Engineer: A phenylalanine on one of the target's strands stands out at this site, among many polar residues. The target is the transcriptional coactivator p15 (PC4) C-terminal domain-containing protein from Planctomycetales, and the binder is a 92-residue minibinder.

Target sequence: MTSSRKPDAKTASVPNNQPIETFRLRGVSASVFENQTDDDRPFYKVSLVRTYKDGDQFKTTSTFSRDDLPIVAHLAHQAWESILECEQEQRSSTNGD

Starting binder sequence: MSDEEEFLEAFDAAAAEADANGGSNIESFVAAVVAFALAYYDDVVEENGDLDAALRFMRRMKDRASRYGPSISRGATRVLDRLIREVERERS

Predicted starting complex, target first:
Amino acid sequence: MTSSRKPDAKTASVPNNQPIETFRLRGVSASVFENQTDDDRPFYKVSLVRTYKDGDQFKTTSTFSRDDLPIVAHLAHQAWESILECEQEQRSSTNGD
Amino acid sequence: MSDEEEFLEAFDAAAAEADANGGSNIESFVAAVVAFALAYYDDVVEENGDLDAALRFMRRMKDRASRYGPSISRGATRVLDRLIREVERERS
């Protein structure tokens, strides 16, 4: 259920603030964002976030401890594979008319 | 204070910070909203299978988003609507 795709993110030159996919494990999430170049070609960015509790308040951070790093590596790999799939679909769509 | 209310306070703190910055870091804020939504979802669904509690929490974050500027409110609402649809599909 974590692998859903945003089908209509086509707006040129305006950064997309909607992730197209999010992977998560044990309080760490990787959100994939799709943006557009000046030439209307997509490019992707990933936000890695850890949720933690500081006193009685939940917070997020983009810093990780040693023991978080295997989880980060796993999620980064999932995000990378997802992006490769998106890029391959873009090449097929451009060619297939 | 319940975990739900602690997460709602975390949402408010993140939204207020992003709003004070004029939405200049909107992707970071949206990632935090997703992180809060999924952390609470995992807490209530993995433990009890309580999809209704996850939906209630996501809808409560949506309701609070209207307190903030338009880019913050729209960013949170759009991602939460998508997450809500995914959970509603899971429930069926």

How do they meet?

Analyst: All structures and binding outcomes here are computed from modelled interfaces, not measured. That phenylalanine, target F58, lies against E6, F7 and A10 of the binder's first helix. The second helix crosses the target's strands, meeting F33, N35, T22, R24 and T60, and the fourth sits by the target loop around P19.

Engineer: Does E to M at position 6 of the binder strengthen binding?

Analyst: Yes, it strengthens predicted binding, and this candidate becomes the working design. E6 forms a salt bridge with target K53 and rests against D56 and F58. Methionine gives up the charge pair but touches all three, so a flexible nonpolar chain may suit this spot beside the ring better.

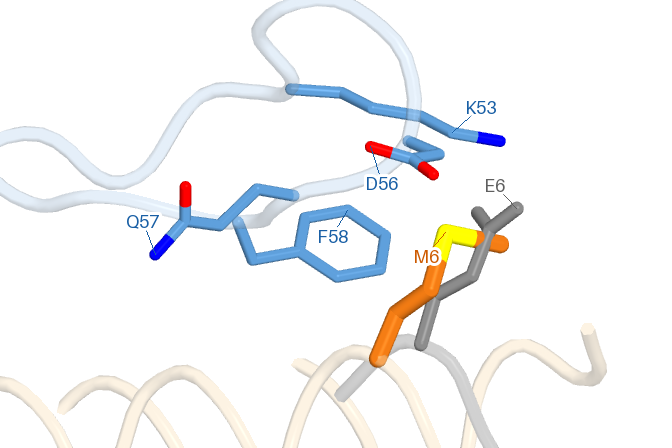
E to M at position 6, with the old side chain gray, the new one orange, and target residues including K53, D56 and F58 blue. Each close-up shows one of several predicted models, with close polar atoms joined by dashes; the text goes by what most predictions agree on, which may be fewer bonds.

Engineer: Suppose R to W at position 82 is present. Is the binder poorer?

Analyst: Yes, it is predicted to be poorer. This fourth-helix arginine hydrogen bonds to the backbone of target P19, whereas tryptophan lies against S4, Q18, P19 and E21. Despite added contacts here and elsewhere, a large ring seems ill suited to these mostly polar surroundings.

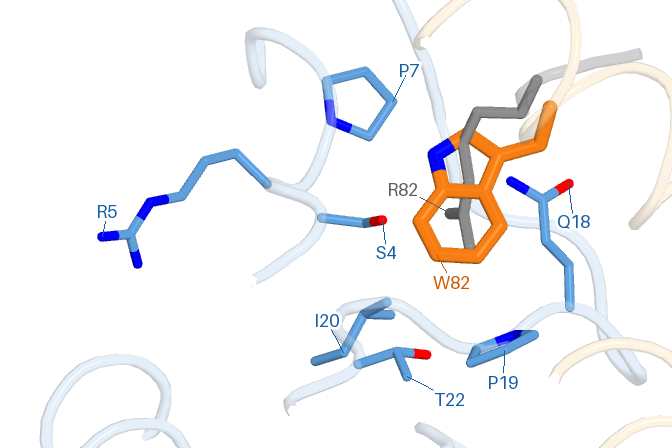
R to W at position 82, with target S4, Q18 and P19.

Engineer: Is F to L at position 7, with A to L at position 32, an upgrade?

Analyst: No, it's a large predicted downgrade. Beforehand, binder F7 rests on target F58 and binder A32 grazes target T60. The edited binder cannot be placed reliably, so there are no new contacts to interpret.

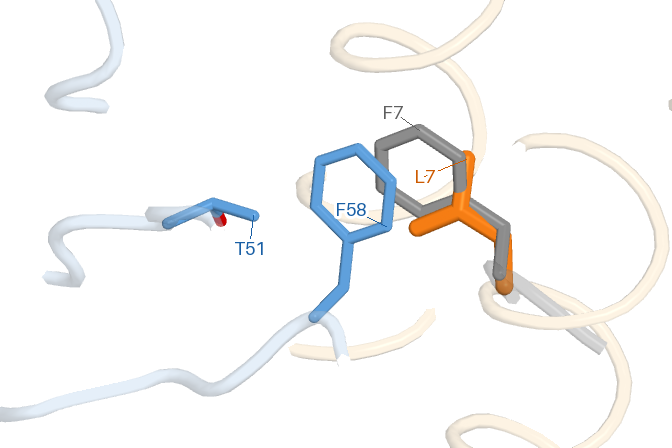
F to L at position 7, with target T51 and F58.

Engineer: Compared with the working design, does E to Q at position 27 improve binding?

Analyst: Yes, modelled binding improves, and the edit is kept. This second-helix residue loses its salt bridge to target K45 but retains its contact with F33 and hydrogen bond to N35. Unlike glutamate, glutamine can donate a hydrogen bond, and it gains one to the backbone of target N16, which may explain the improvement.

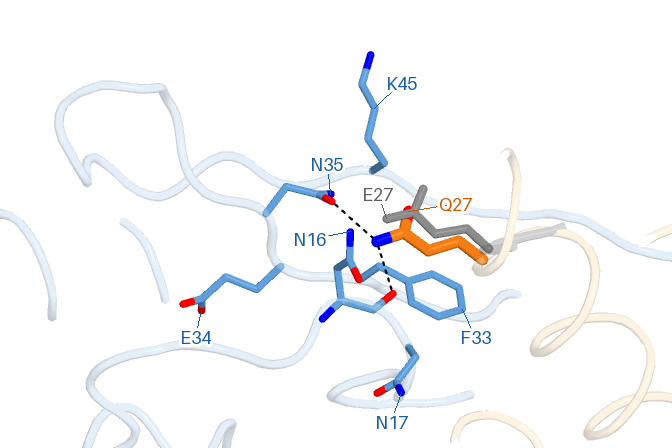
E to Q at position 27, with target N16, F33, N35 and K45.

Engineer: Do I to M at position 26 and E to I at position 86 strengthen binding?

Analyst: No, predicted binding gets weaker. Either residue at binder position 26 touches target N17, and position 86, in the fourth helix, has no stable partner before or after. The contacts don't explain the decline.

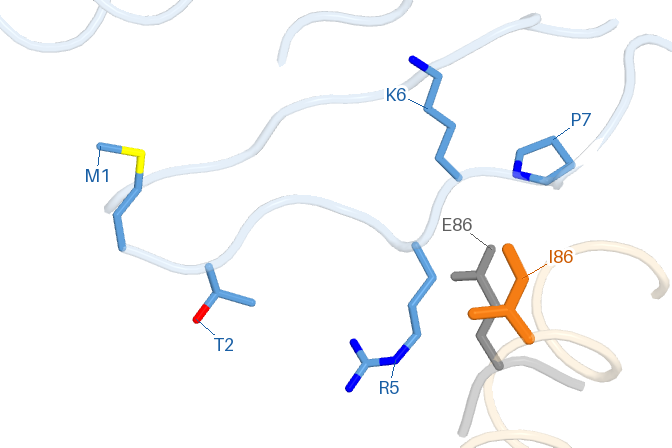
E to I at position 86, with target R5, K6 and P7.

Engineer: Suppose we have M to R at position 1 and R to Q at position 78. Is that a poorer binder?

Analyst: No, a better one by prediction, and both edits carry forward. The binder's first residue, previously without a steady partner, now hydrogen bonds to the backbone of target D56. Position 78 brushes target N17 and Q18 either way and loses a faint contact with P15. Neither edit can be credited alone.

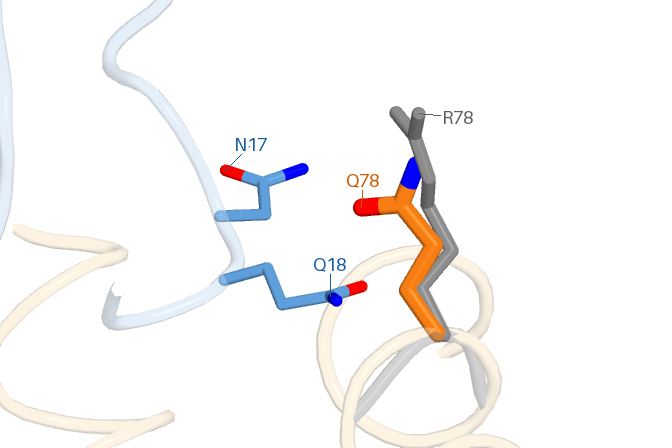
R to Q at position 78, with target N17 and Q18 and the old binder overlaid on the new pose.

Engineer: Is D to F at position 3 an upgrade over the working design?

Analyst: No, it's a computed downgrade. Both side chains touch target F58 from the first helix, so the contacts offer no clear cause. Putting another ring near an aromatic residue doesn't automatically help.

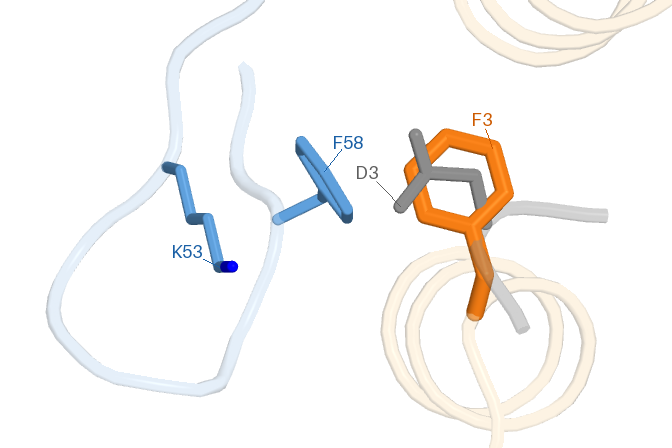
D to F at position 3, with target K53 and F58.

Engineer: Does the candidate with only F to L at position 7 show improved binding?

Analyst: No, predicted binding declines. Leucine still reaches target F58, but may fit it less well than a broad, flat ring. The earlier paired edit fares much worse, hinting that leucine at binder position 32 adds harm, though the working design has changed since.

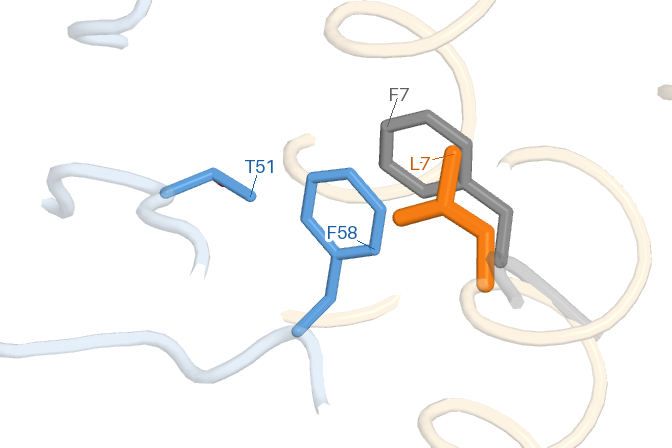
F to L at position 7, with target T51 and F58.

Engineer: Does Q to S at position 27 strengthen binding?

Analyst: No, modelled binding gets much weaker. Serine still touches target F33 but loses the hydrogen bonds to N16 and N35, probably because it is too short. Binder I26 and V30 also lose contact with target N17.

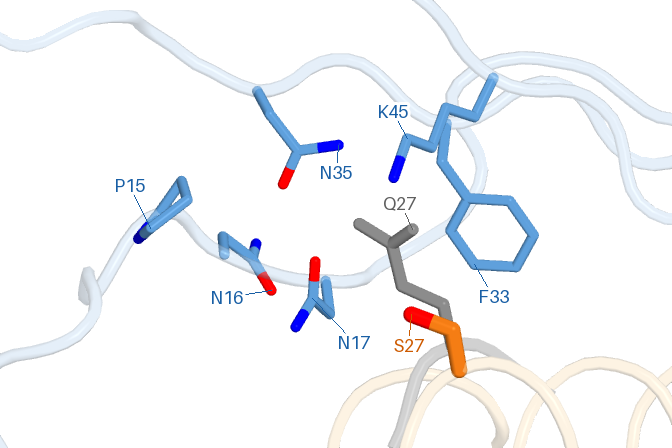
Q to S at position 27, with target N16, N17, F33 and N35.

Engineer: Suppose Q to Y at position 27 comes with A to S at position 32. Is the binder poorer?

Analyst: Yes, far poorer in the prediction. Tyrosine keeps target F33 and N35 as partners and reaches K45, but loses the N16 backbone bond. Serine adds a hydrogen bond to target T60, while binder D42 loses packing against target R24. The missing N16 bond may matter, but the two edits aren't separated.

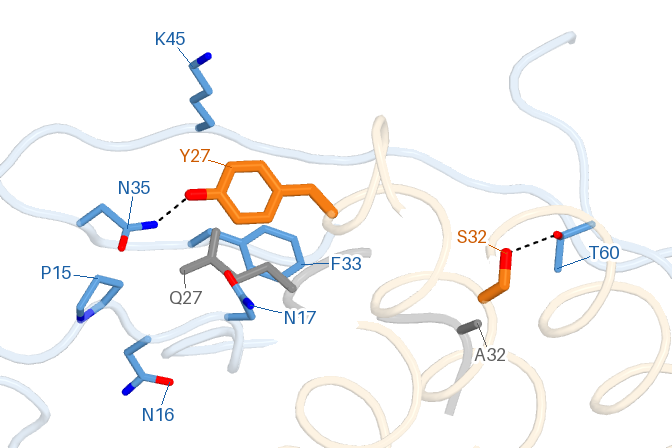
Q to Y at position 27 and A to S at position 32, with target N16, F33, N35, K45 and T60.

Engineer: Is R to E at position 82 an upgrade?

Analyst: No, it's a predicted sideways move, so arginine stays. Glutamate keeps the contact with target Q18 and drops the hydrogen bond to the P19 backbone. Apparently neither that bond nor the positive charge is essential.

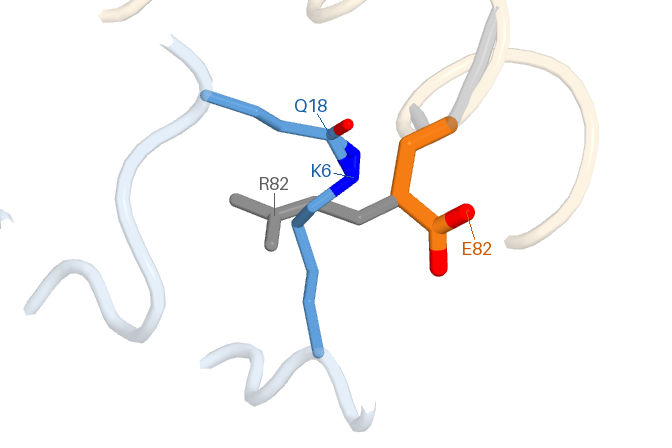
R to E at position 82, with target K6 and Q18 and the old binder overlaid on the new pose.

Engineer: Against the working design, is binding improved by A to S at position 10 with Y to F at position 41?

Analyst: No, computed binding declines sharply. Binder A10 nestles against target F58, whereas serine hydrogen bonds to its backbone. Either ring at binder position 41 only skims target R24. Losing a nonpolar contact at F58 could be costly, though so could losing the tyrosine hydroxyl.

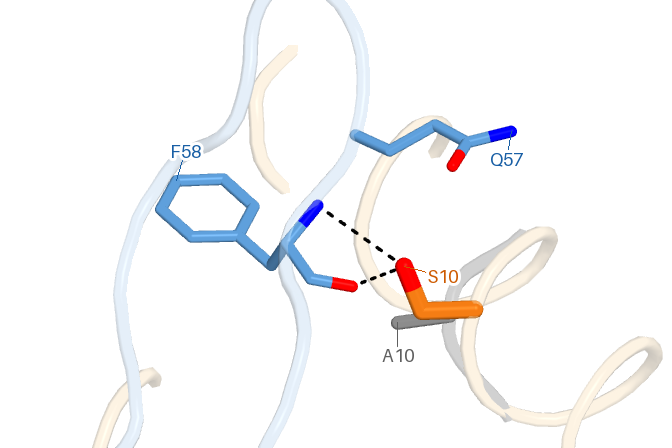
A to S at position 10, with target Q57 and F58.

Engineer: Does Q to L at position 27 strengthen binding?

Analyst: No, binding is expected to be much weaker. Leucine lies against target N17 and F33, but its side chain cannot hydrogen bond to N16 or N35. Together with the serine result, this suggests the position needs both reach and a suitable polar tip.

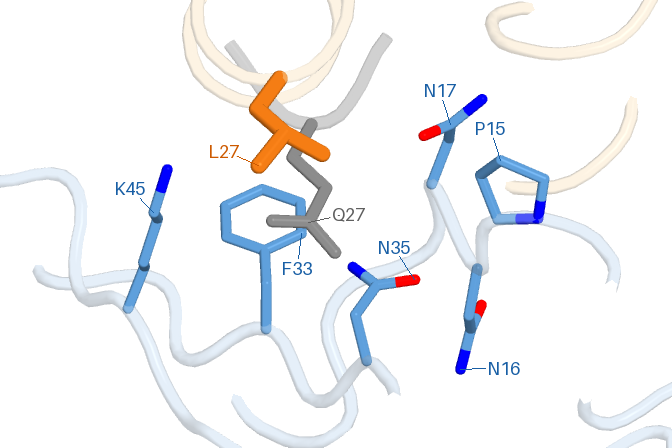
Q to L at position 27, with target N16, N17, F33 and N35.

Engineer: Suppose L to F at position 38 and A to Y at position 39 are present. Does the binder become poorer?

Analyst: No, it's predicted to be better, and both second-helix edits join the working design. Phenylalanine keeps leucine's contact with target R24 and adds T22. Where alanine has no lasting contact, tyrosine reaches target G27, T51 and F58. The rings plausibly fill spare room over the strands, though their separate contributions are unknown.

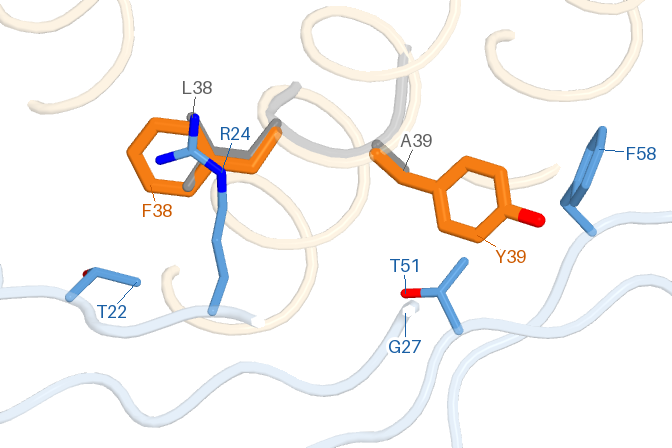
L to F at position 38 and A to Y at position 39, with target T22, R24, G27, T51 and F58.

Engineer: Is I to L at position 26, with R to L at position 82, an upgrade?

Analyst: No, it's a steep downgrade in modelled binding. Position 26 still touches target N17, though binder V30 no longer does. Position 82 keeps target Q18 but loses the P19 backbone bond. Glutamate loses that bond harmlessly, so nonpolar character at 82 or altered branching at 26 is a likelier cause.

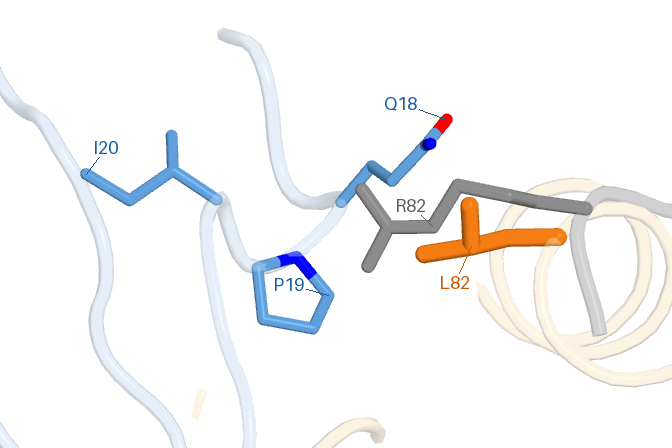
R to L at position 82, with target Q18, P19 and I20.

Engineer: Does the version with G to A at position 75 bind better than the working design?

Analyst: No, predicted binding is on a par, and glycine stays. The added methyl on the fourth helix firms up a glancing contact with target N17, without evident benefit.

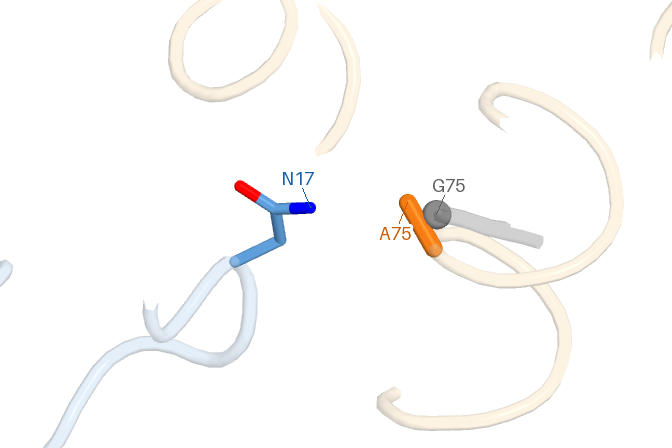
G to A at position 75, with target N17.

Engineer: Do A to H at position 32 and R to F at position 82 strengthen binding?

Analyst: No, computed binding gets far weaker. Where alanine just grazes target T60, histidine hydrogen bonds to it and also touches V49. Phenylalanine keeps target Q18 without the P19 bond. Every candidate so far that enlarges position 32 or makes 82 hydrophobic does worse, so either edit could be responsible.

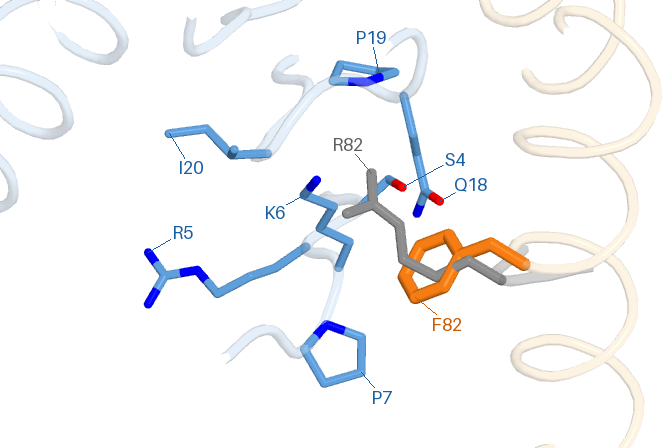
R to F at position 82, with target Q18, P19 and I20.

Engineer: Suppose F to L at position 36 is present. Is this a poorer binder?

Analyst: No, it's modelled as a better one, and the edit is kept. Both residues touch target T60. With leucine, binder A32 settles against target T60 and binder A35 against target V49, while binder D3 and F7 lose target F58 and T51 respectively. The smaller side chain may let the second helix sit more snugly.

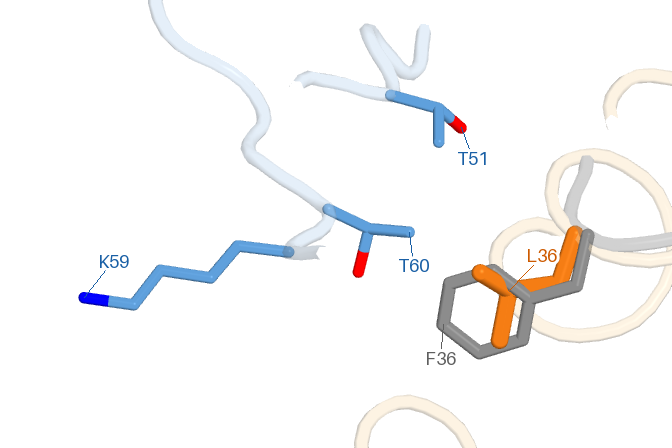
F to L at position 36, with target T51, K59 and T60.

Engineer: Is F to E at position 38, with V to W at position 79, an upgrade?

Analyst: No, it's a large predicted downgrade. Glutamate still touches target R24, but replaces the ring's packing against T22 with hydrogen bonds to T22 and S29. Tryptophan meets target P19 as valine does. Binder Q78 loses its bond to the target N17 backbone, and binder A32 its contact with target T60. Either the lost ring or the added bulk might unsettle the fit.

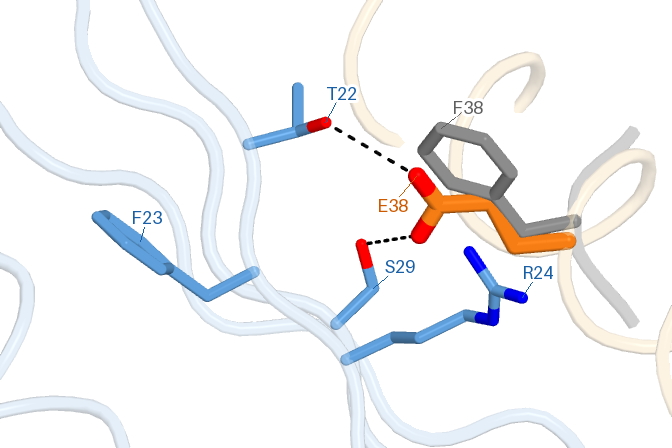
F to E at position 38, with target T22, R24 and S29.

Engineer: Which design is best overall?

Analyst: The working design carrying R1, M6, Q27, L36, F38, Y39 and Q78. It is predicted to bind far better than the start, and its interface is modelled with confidence.

Final binder sequence: RSDEEMFLEAFDAAAAEADANGGSNIQSFVAAVVALAFYYYDDVVEENGDLDAALRFMRRMKDRASRYGPSISRGATQVLDRLIREVERERS

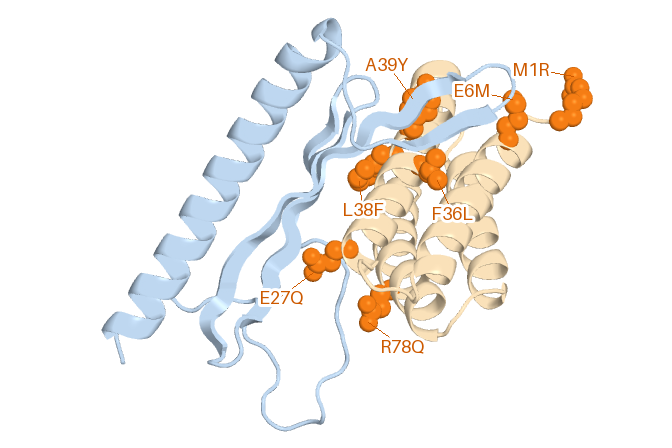
The whole final complex, with the target pale blue, the binder pale orange, and side chains that differ from the start as orange spheres.

Engineer: What does this target want from a binder?

Analyst: The predictions favor surrounding target F58 with nonpolar surface: methionine at binder position 6, phenylalanine at 7 and probably alanine at 10. Across the strands, they favor aromatic rings at 38 and 39, supported only as a pair, leucine at 36 against target T60, and probably a small residue at 32. Binder D42 forms a salt bridge with target R24, though no edit tests it.

At binder position 27, they favor glutamine, lying on target F33 and hydrogen bonding to N35. Its bond to target N16 doesn't appear in the final model, so the preference is firmer than that explanation. At binder position 82, a long polar side chain of either charge serves.

They argue against serine or leucine at 27, phenylalanine at 3, leucine at 7 and tryptophan at 82. From paired edits alone, they also caution against tyrosine at 27, serine at 10, larger residues at 32, glutamate at 38, tryptophan at 79 and other hydrophobic residues at 82.